Fitting an antibody to a mixed surface on histidinol-phosphate aminotransferase 2

A surface that mixes aromatic and aliphatic side chains with charges and exposed backbone poses a chemical problem: a binder must cover the nonpolar groups without leaving polar ones stripped of water and unpaired. Histidinol-phosphate aminotransferase 2 from Pseudomonadota presented such a site, built from strands and loops, to an antibody Fv. All structures and binding changes described here were computed from modelled interfaces, not measured.

Target sequence: MQDTEYLEEGRRLNESGMLQLQEGFRELGLGWIPSKGNFICVDLGQVAAPVFQGLLREGVIVRPVANYGMPNHLRITIGLPAENSRFLEALAKVLARG

Starting heavy (HC) and light (LC) variable domains: VH: QVQLVQSGAEVKKPGSSVKVSCKASGGTLYDHVVSWVRQAPGQGLEWMGWIIAVAGTTNYAQKFQGRVIITADESSNTAYMELNSLKSEDTAVYYCAKSPPIEEILADPNSYVKAKIWGQGTMVTVSS VL: DIVLTQTPLSLPVSLGDQASISCRSSQSLVDDDGDTYLHWYLQKPGQSPKLLIYKVSNRASGVPDRFSGSGSGTDFTLKISRVEAEDLGVYFCSQTGEGFPLTFGAGTKLELK

In silico complex, binder last:
């Protein structure tokens, strides 16, 4: 296995994972900050702290960014397709509880 | 080359308002953190607030809460700082400063200070 | 609000002297990750501030090694091993917490005797 092939595969997974998360956010009616990195900041349209706690209870770890003056956003690391799906399912569940 | 050009010096009376502009060239402000800092004559630097236009958020230092309004206009690539109910102690040079995009700062917080670009400053004099 | 107290406010020197400037914070500047967001700036007459040191001891790009920062918790020091003419001006400490600059010290003017 060559370093170039590994790097190119990682780039493709990151790109597809980004699209997966964006589509999930669109389906949930949520916005996000455009990113080319390995994470995306979702705009929850509400204070993120209760959502963060709800995700923790679902076994999903995300990063709050309220200390950067963004109390309604969460930083989501882009993972493998199954990990992204698990996060999106947990997010939908948490948001449905109110 | 990225540059921030601020509006010219102003002389104001107590009780009035001032609006200072900060226009960027060579790069966008929209997804960047834009800060406002002032310096009274012979005094230190005083942080006033910042805007992250892409996130729809502003933050103000407690001292200025209720008197300062920071906005940005994406189409003109210009940030603004408006200070209301001016007093003589508001006499100062007002600076805007542009930091990297918010996503870059979230990835590497050191970039916030290491890559900051400052405007030339705008002298605002408040006298009766 | 965190208050940064600089001493001295004025520091007269001769070229070639060692200079030492203190910054004390009203509370610890260590964040949850163990990092300390205390920075130093130099402002020369008629110019905007320029970053010298970030996170206590890291020199910014292009800053000579005669500048060094140290300290921990609430007490921080900037040292200049041999003052040169281009080092004259006002030095500020600043803290950013976990995101943004929220306060500055009042400044220390480094000037010739």
């Amino acid at each position: 296995m060559q370093d170039t092939e590994y790097l190119e595969e990682g780039r493709r997974l990151n790109e597809s994972g980004m699209l997966q998360l964006q589509e999930g956010f669109r389906e949930l009616g949520l916005g996000w900050i455009p990113s080319k990195g390995n994470f995306i900041c979702v705009d929850l349209g509400q204070v993120a702290a209760p959502v963060f706690q709800g995700l923790l209870r679902e076994g999903v770890i995300v990063r709050p960014v309220a200390n950067y003056g963004m109390p309604n956003h969460l930083r989501i690391t882009i993972g493998l397709p199954a990990e992204n799906s698990r996060f999106l399912e947990a997010l939908a569940k948490v948001l449905a509880r109110g | 080359q990225v540059q921030l050009v601020q509006s010219g010096a102003e002389v104001k009376k107590p009780g009035s308002s001032v609006k200072v502009s900060c226009k960027a060239s060579g790069g966008t402000l929209y997804d960047h953190v834009v800060s406002w800092v002032r310096q009274a004559p012979g005094q230190g630097l005083e942080w006033m607030g910042w805007i992250i236009a892409v996130a729809g958020t502003t933050n103000y230092a407690q001292k200025f809460q209720g008197r300062v309004i920071i906005t940005a206009d994406e189409s003109s690539n210009t940030a603004y700082m408006e200070l209301n109910s001016l007093k003589s102690e508001d006499t100062a040079v007002y600076y805007c400063a542009k930091s990297p995009p918010i996503e870059e700062i979230l990835a590497d917080p050191n970039s916030y200070v290491k890559a900051k670009i400052w405007g030339q400053g705008t002298m605002v004099t408040v006298s009766s | 609000d965190i208050v940064l107290t600089q001493t001295p406010l004025s520091l007269p020197v001769s070229l070639g002297d060692q200079a030492s400037i203190s910054c004390r914070s009203s509370q610890s500047l260590v964040d949850d990750d163990g990092d300390t967001y205390l920075h130093w700036y130099l402002q020369k007459p008629g110019q905007s501030p320029k970053l010298l040191i970030y996170k206590v001891s890291n020199r910014a790009s292009g800053v000579p090694d005669r500048f060094s920062g140290s300290g921990s918790g609430t007490d921080f020091t900037l040292k200049i091993s041999r003052v040169e003419a281009e080092d004259l001006g006002v030095y500020f400490c600043s803290q950013t917490g976990e995101g943004f600059p929220l306060t500055f010290g009042a400044g220390t003017k480094l000037e010739l005797k």

Numbering runs sequentially along each chain, and residues without an HC or LC label belong to the target. At the outset, HC CDR-H2 lay against target Ile33, Tyr68, Gly69 and Met70, while CDR-H3 reached Ser35, Phe39, Val65, Tyr68, Met70 and Arg75. Each variant was compared with the parent sequence, the best design up to that point.

The first variant, HC p.Ile102Gly, removed a CDR-H3 side chain that rested against target Met70. It was flagged for a large predicted loss of affinity, and no reliable binding geometry emerged. Glycine leaves nothing to cover the methionine and makes a loop more flexible, either of which could explain the loss.

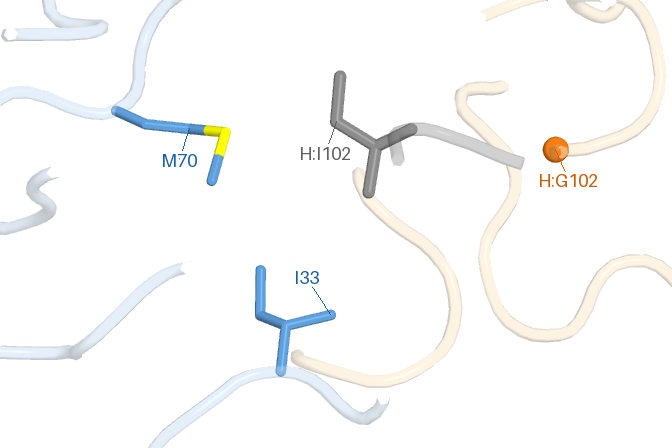
HC p.Ile102Gly overlaid on the parent pose near target Ile33 and Met70, with the old side chain gray, the new one orange and target residues blue. Only one of the repeated predictions is pictured each time, with dashes for its possible hydrogen bonds; the text goes by what most predictions agree on, which may be fewer bonds.

HC p.Ile102Lys with LC p.Glu98Lys changed the same Met70 contact and a CDR-L3 residue that grazed target Asn67. Against the parent sequence, the pair lowered predicted affinity. The complex could not be placed with confidence. A charge beside methionine may have been costly, although the light-chain charge reversal could also have contributed.

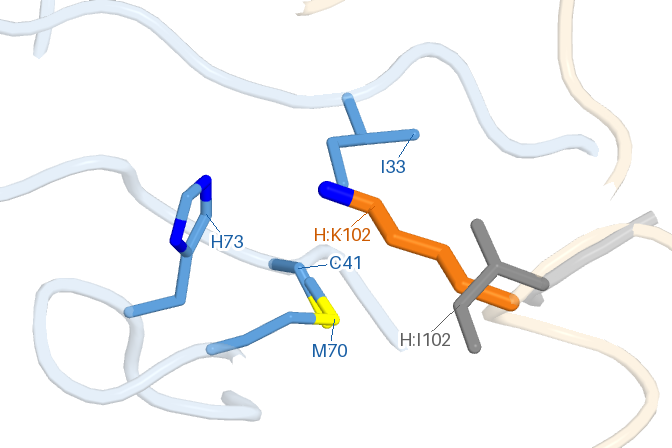
HC p.Ile102Lys overlaid on the parent pose near target Ile33, Cys41, Met70 and His73.

In HC p.Trp50Ala/p.Glu103Asp/p.Ala107Tyr/p.Pro109Trp, the original tryptophan covered target Tyr68 and Gly69, the glutamate hydrogen-bonded to Ser35 and touched Phe39, the alanine met Phe39, and the proline brushed Tyr68. Predicted binding afterward was about the same, and the parent was retained. HC Ala50 lost contact, as did HC Ile105 with Tyr68, but HC Trp109 now covered that ring and HC Asn59 met Gly69. HC Asp103 bonded to the Lys36 backbone, and HC Tyr107 stayed against Phe39. Gains and losses may have cancelled.

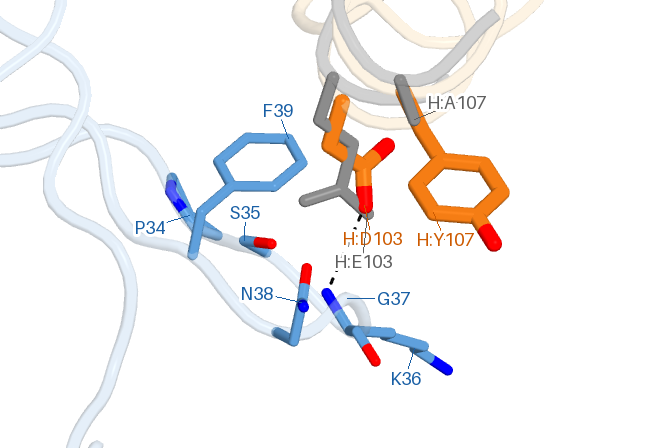
HC p.Glu103Asp/p.Ala107Tyr beside the target segment from Pro34 to Phe39.

The next variant combined HC p.Leu106Phe/p.Pro109Val with LC p.Gly99Asp/p.Phe100Leu. HC Leu106 sat among target Phe39, Val65 and Tyr68, its backbone hydrogen-bonded to Arg75. HC Pro109 skimmed Tyr68, LC Gly99 skimmed Asn67, and LC Phe100 leaned on Tyr68. The combination was predicted to be very harmful to binding, and the binder's position became uncertain. A rigid ring might have crowded the leucine's niche, but four simultaneous mutations left the cause open.

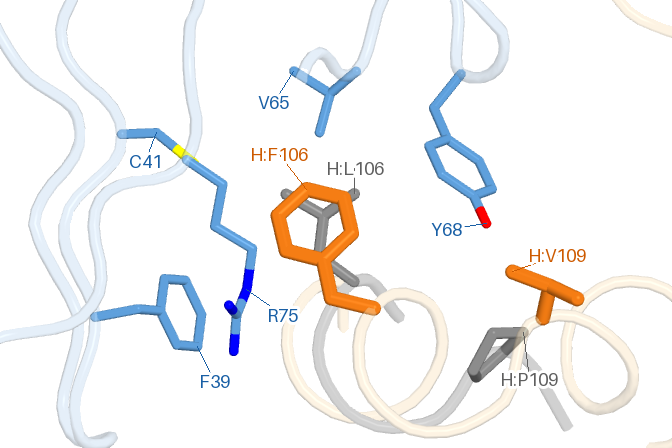
HC p.Leu106Phe/p.Pro109Val with target Phe39, Cys41, Val65, Tyr68 and Arg75.

HC p.Thr57His replaced a CDR-H2 residue in light contact with target Gly69 and Met70. Once it was introduced, the modelled interaction weakened sharply, leaving no dependable pose. So small a contact hardly explained this, though an imidazole may have been too bulky that close to the target loop.

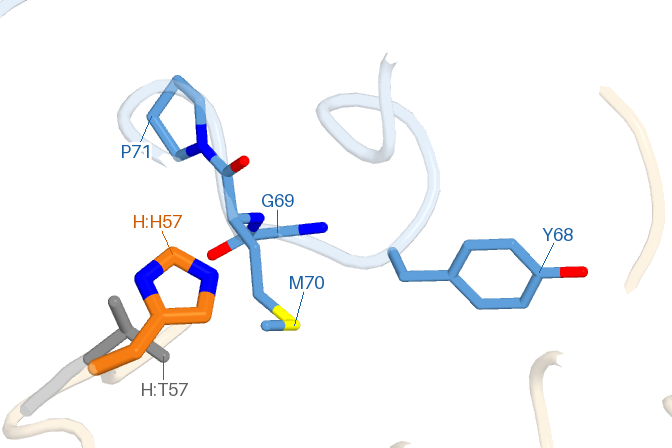
HC p.Thr57His overlaid on the parent pose beside target Tyr68, Gly69, Met70 and Pro71.

HC p.Leu106Tyr with LC p.Glu98Gln altered the leucine among target Phe39, Val65 and Tyr68, and the glutamate near Asn67. Predicted binding was far down on the parent, with no well-defined complex. Both aromatic replacements of HC Leu106 had now accompanied large losses, suggesting limited room, although neither was tested alone.

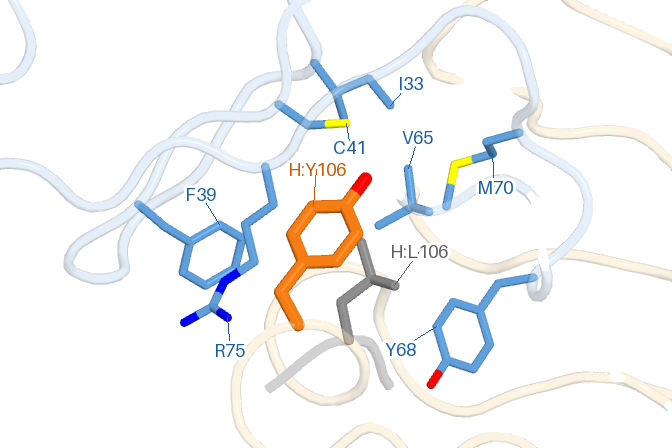
HC p.Leu106Tyr among target residues including Phe39, Val65, Tyr68 and Arg75.

HC p.Asn59Leu/p.Ile102Asn changed a marginal contact with target Gly69 and the nonpolar contact with Met70. The variant was flagged for a large predicted affinity loss and could not be positioned reliably. Asparagine is a poor partner for a methionine side chain, but the mutation at HC 59 might have shared responsibility.

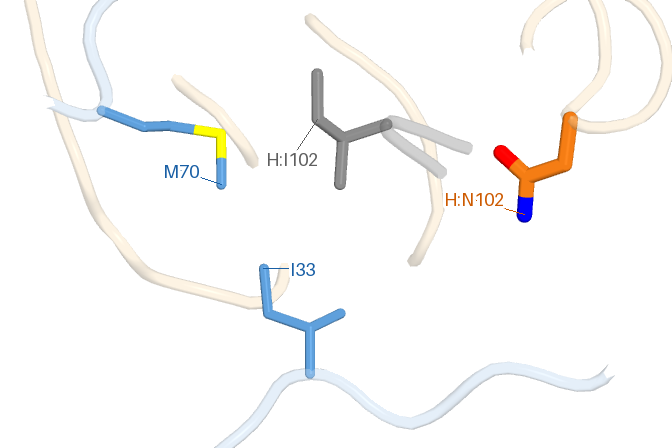
HC p.Ile102Asn overlaid on the parent pose near target Ile33 and Met70.

HC p.Ile102Val/p.Ala107Leu shortened the side chain on target Met70 and enlarged the one on Phe39. Relative to the parent, this reduced computed affinity, and the pose was unresolved. Valine may have reached Met70 less well, or leucine may have fitted awkwardly. Preserving nonpolar character was evidently not enough.

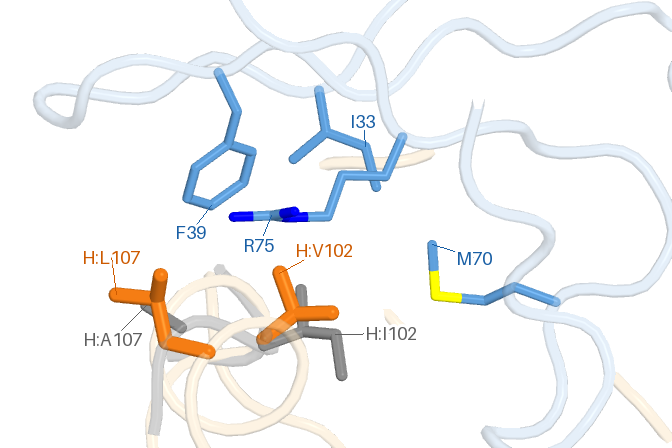
HC p.Ile102Val/p.Ala107Leu with target Ile33, Phe39, Met70 and Arg75.

HC p.Ala55Val/p.Glu103His/p.Leu106Ile was paired with LC p.Gly99Thr. The old residues respectively touched target Met70, bonded to Ser35, nestled among Phe39, Val65 and Tyr68, and grazed Asn67. Binding was predicted to be weaker, and no trustworthy arrangement was found. Three of the new side chains branch next to the backbone, which may have strained the loops, but no single cause could be assigned.

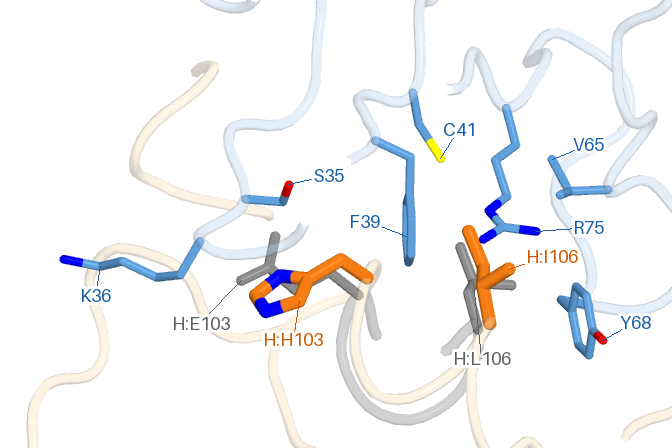
HC p.Leu106Ile/p.Glu103His near target Ser35, Lys36, Phe39, Val65, Tyr68 and Arg75.

HC p.Val54Ile with LC p.Thr96Asp lengthened a side chain on target Ile33 and changed one with no persistent target contact. For predicted binding, the pair was essentially inconsequential and was not kept. HC Ile54 still met Ile33, and LC Asp96 remained unengaged. HC Ile52, Leu106 and Tyr112 gained contacts with target Gly69, Cys41 and Tyr68, respectively. HC Ala55 left Met70, however, and HC Glu103 lost its Ser35 bond and Phe39 contact, suggesting an even trade.

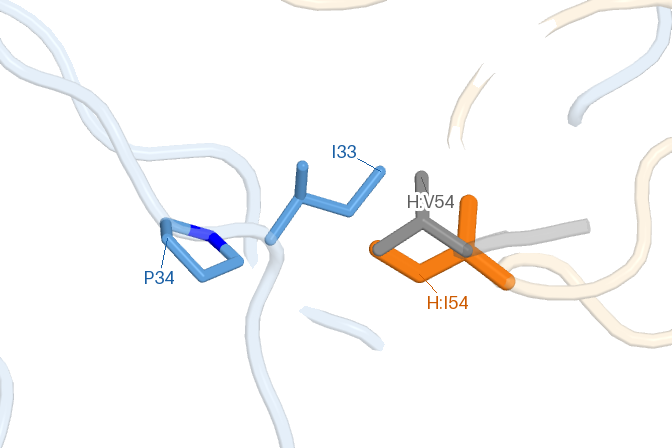
HC p.Val54Ile beside target Ile33 and Pro34.

HC p.Asn59Leu was then tested alone, replacing the amide that brushed target Gly69. With it in place, the modelled interaction weakened and the pose became uncertain. Leucine cannot hydrogen-bond to nearby backbone through its side chain, a possible reason. The loss was smaller than when HC p.Ile102Asn accompanied it, implying that the latter had carried its own cost.

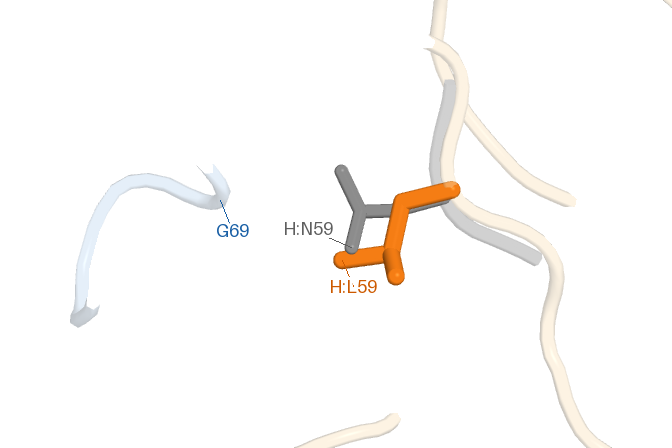
HC p.Asn59Leu overlaid on the parent pose beside target Gly69.

HC p.Gly56Arg placed a long, positive side chain at a CDR-H2 position with no lasting target contact. Predicted binding went up, and this variant became the parent sequence. The arginine formed a salt bridge with target Asp43. HC Asn59 now lay against Gly69 and bonded to its backbone, and HC Ile102 reached Ile33, while HC Trp50 left Gly69. Pairing with a carboxylate beyond the reach of glycine probably drove the gain.

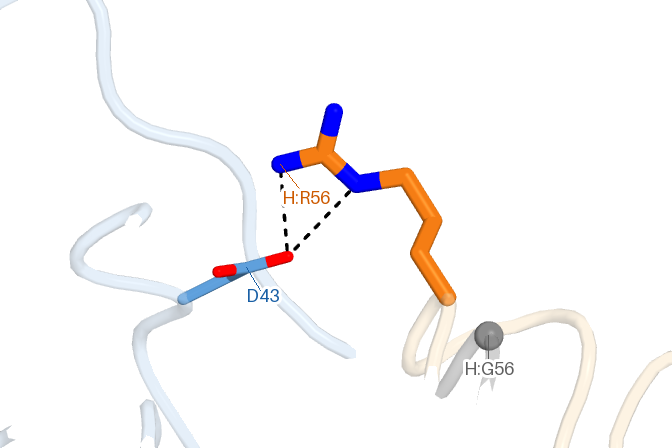
HC p.Gly56Arg with target Asp43.

HC p.Val54Ile with LC p.Phe100Leu changed the valine on target Ile33 and the phenylalanine that now covered Tyr68 and Gly69. The variant was flagged for a predicted affinity gain, and both mutations were carried forward. Yet HC Ile54 only skimmed Ile33 and Pro34, LC Leu100 only skimmed Asn67, and HC Glu103 lost a bond to the Gly37 backbone. The contacts did not explain the improvement.

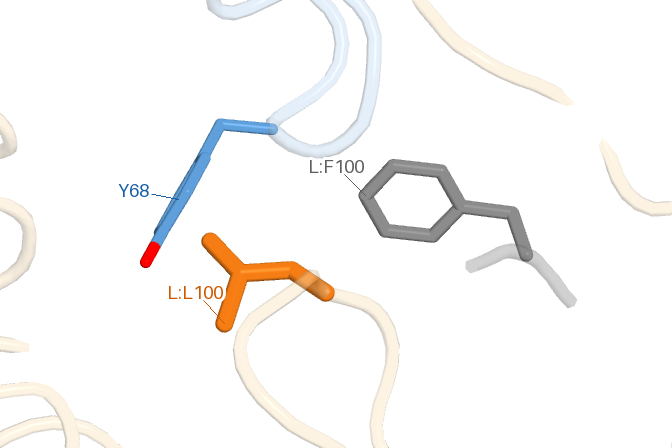
LC p.Phe100Leu near target Tyr68, with the earlier binder overlaid on the new pose.

HC p.Arg56Glu/p.Asn59Asp/p.Pro109Tyr with LC p.Leu100Phe altered the salt bridge to target Asp43, the bond to Gly69, and faint contacts with Tyr68 and Asn67. With the parent as baseline, predicted affinity fell steeply. Neither new acidic residue engaged the target. Both new rings met Tyr68, although HC Ile105 left it. Glutamate would be expected to repel Asp43, and aspartate cannot donate a side-chain hydrogen bond, so added aromatic contact apparently failed to offset the lost polar pairs.

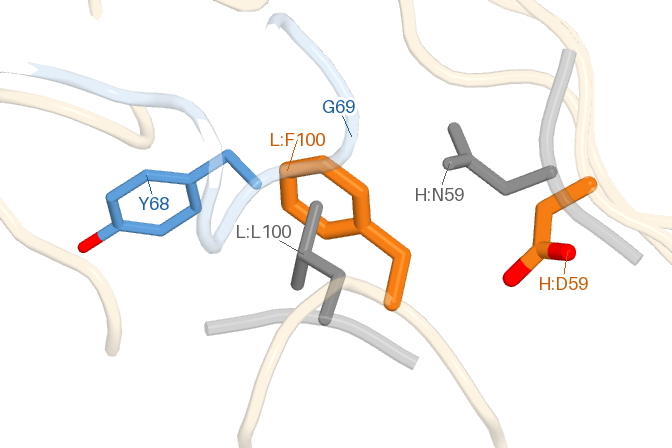
LC p.Leu100Phe and HC p.Asn59Asp near target Tyr68 and Gly69.

HC p.Ile52Leu exchanged a side chain on target Met70 for its isomer. Computed binding was weaker afterward. Leucine still met Met70, but HC Asn59 lost both its contact and its hydrogen bond with Gly69. Moving the branch point may have shifted how CDR-H2 sat against the target loop.

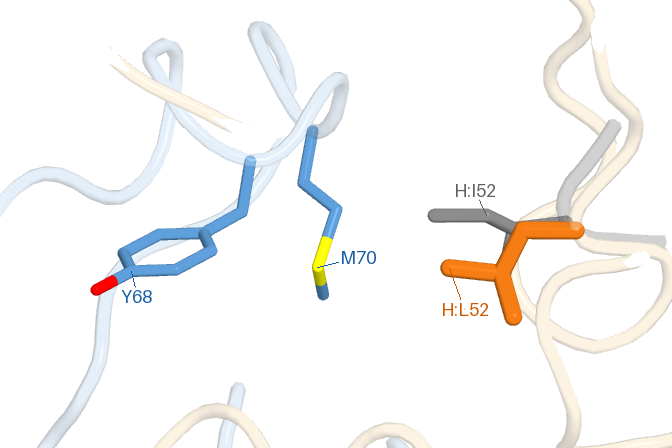
HC p.Ile52Leu with target Tyr68 and Met70.

In HC p.Ala53Ser/p.Thr57Ser/p.Thr58Ile/p.Ala115Gly, only HC Thr57 had a steady target contact, by then a hydrogen bond to the Gly69 backbone. The set was predicted to benefit binding and became the parent sequence. HC Ser57 kept the bond, and the other three stayed out of contact. Elsewhere, HC Leu106 reached target Cys41, and LC Asp33 formed a salt bridge with Arg63. The mutations may have acted indirectly through loop positioning, and none could be credited individually.

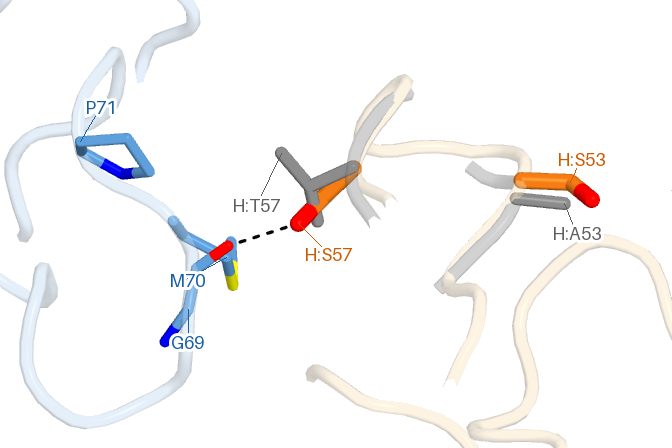
HC p.Thr57Ser/p.Ala53Ser near target Gly69, Met70 and Pro71.

LC p.Asp33Glu/p.Thr96Ile lengthened the CDR-L1 partner of target Arg63 and changed a noncontacting residue. Once these were introduced, the predicted interaction weakened. LC Glu33 merely brushed Arg63, and LC Ile96 made no steady contact. New bonds from the backbones of LC Glu98 and Leu100 to target Asn67, and contact between HC Ile54 and Ile33, did not compensate. The extra methylene probably misplaced the carboxylate, though it was not tested alone.

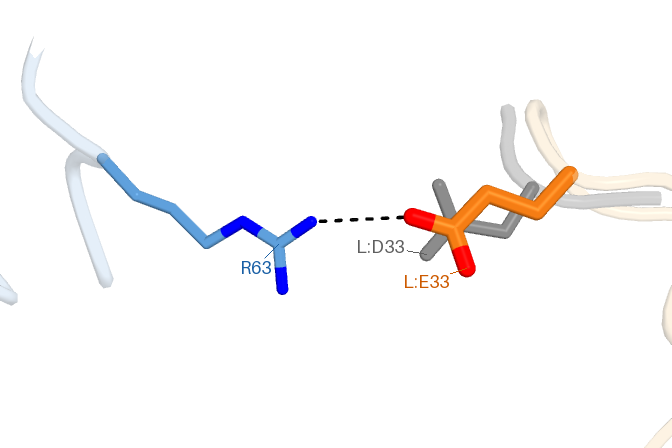
LC p.Asp33Glu with target Arg63.

HC p.Ser57Thr/p.Ala107Ile/p.Asn110Asp/p.Tyr112Phe changed the serine bonded to target Gly69, the alanine on Phe39, and two residues without steady contacts. Predicted binding was far below that of the parent. HC Thr57 only grazed Gly69, Met70 and His73. HC Ile107 still met Phe39, but HC Leu106 lost Cys41 and its backbone bond to Arg75, despite small gains elsewhere. Because threonine had bonded to Gly69 in an earlier parent, disturbance of CDR-H3 was a plausible, unproven cause.

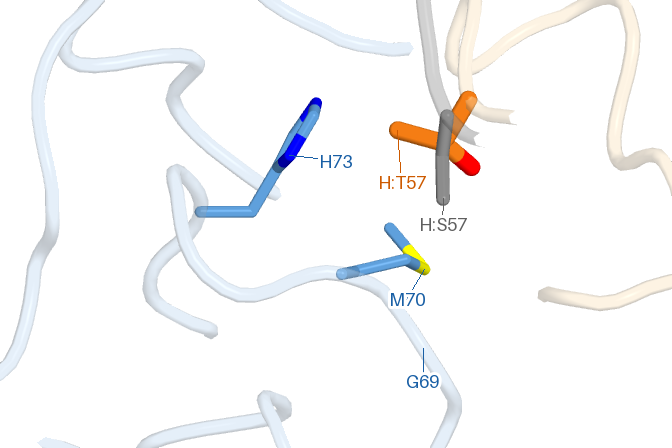
HC p.Ser57Thr beside target Gly69, Met70 and His73.

The best design overall carried HC p.Ala53Ser/p.Val54Ile/p.Gly56Arg/p.Thr57Ser/p.Thr58Ile/p.Ala115Gly and LC p.Phe100Leu. It was predicted to bind far better than the starting design, with moderate confidence in the modelled interface.

Its sequence was: VH: QVQLVQSGAEVKKPGSSVKVSCKASGGTLYDHVVSWVRQAPGQGLEWMGWIISIARSINYAQKFQGRVIITADESSNTAYMELNSLKSEDTAVYYCAKSPPIEEILADPNSYVKGKIWGQGTMVTVSS VL: DIVLTQTPLSLPVSLGDQASISCRSSQSLVDDDGDTYLHWYLQKPGQSPKLLIYKVSNRASGVPDRFSGSGSGTDFTLKISRVEAEDLGVYFCSQTGEGLPLTFGAGTKLELK

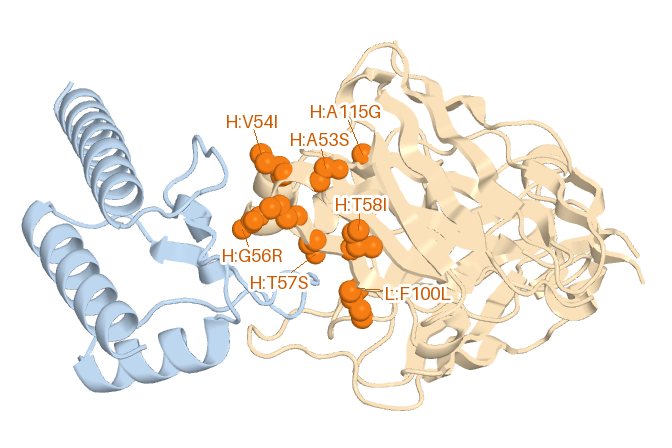
The whole final complex, with the target pale blue, the binder pale orange and side chains that differ from the start as orange spheres.

For this target, the predictions favored a closely fitted nonpolar center. HC Leu106 lay among target Phe39, Cys41, Val65 and Tyr68 while its backbone bonded to Arg75. Isoleucines at HC 52 and 102 covered Met70, the latter also reaching Ile33. HC Trp50 and Ile105 on Tyr68, HC Ala55 on Met70, HC Ala107 on Phe39 and HC Glu103 on Ser35 completed the patch, though HC 50, 103 and 107 tolerated replacement in one combination.

Around that center, the predictions favored matched polar partners: arginine at HC 56 for target Asp43, aspartate at LC 33 for Arg63, and small hydrogen-bonding side chains at HC 57 and 59 for the Gly69 backbone. Single mutations argued against glycine at HC 102, histidine at HC 57, and leucine at HC 52 or 59. Combined mutations argued, less firmly, against aromatic rings at HC 106, polar residues at HC 102, acids at HC 56 and 59, and a longer acid at LC 33.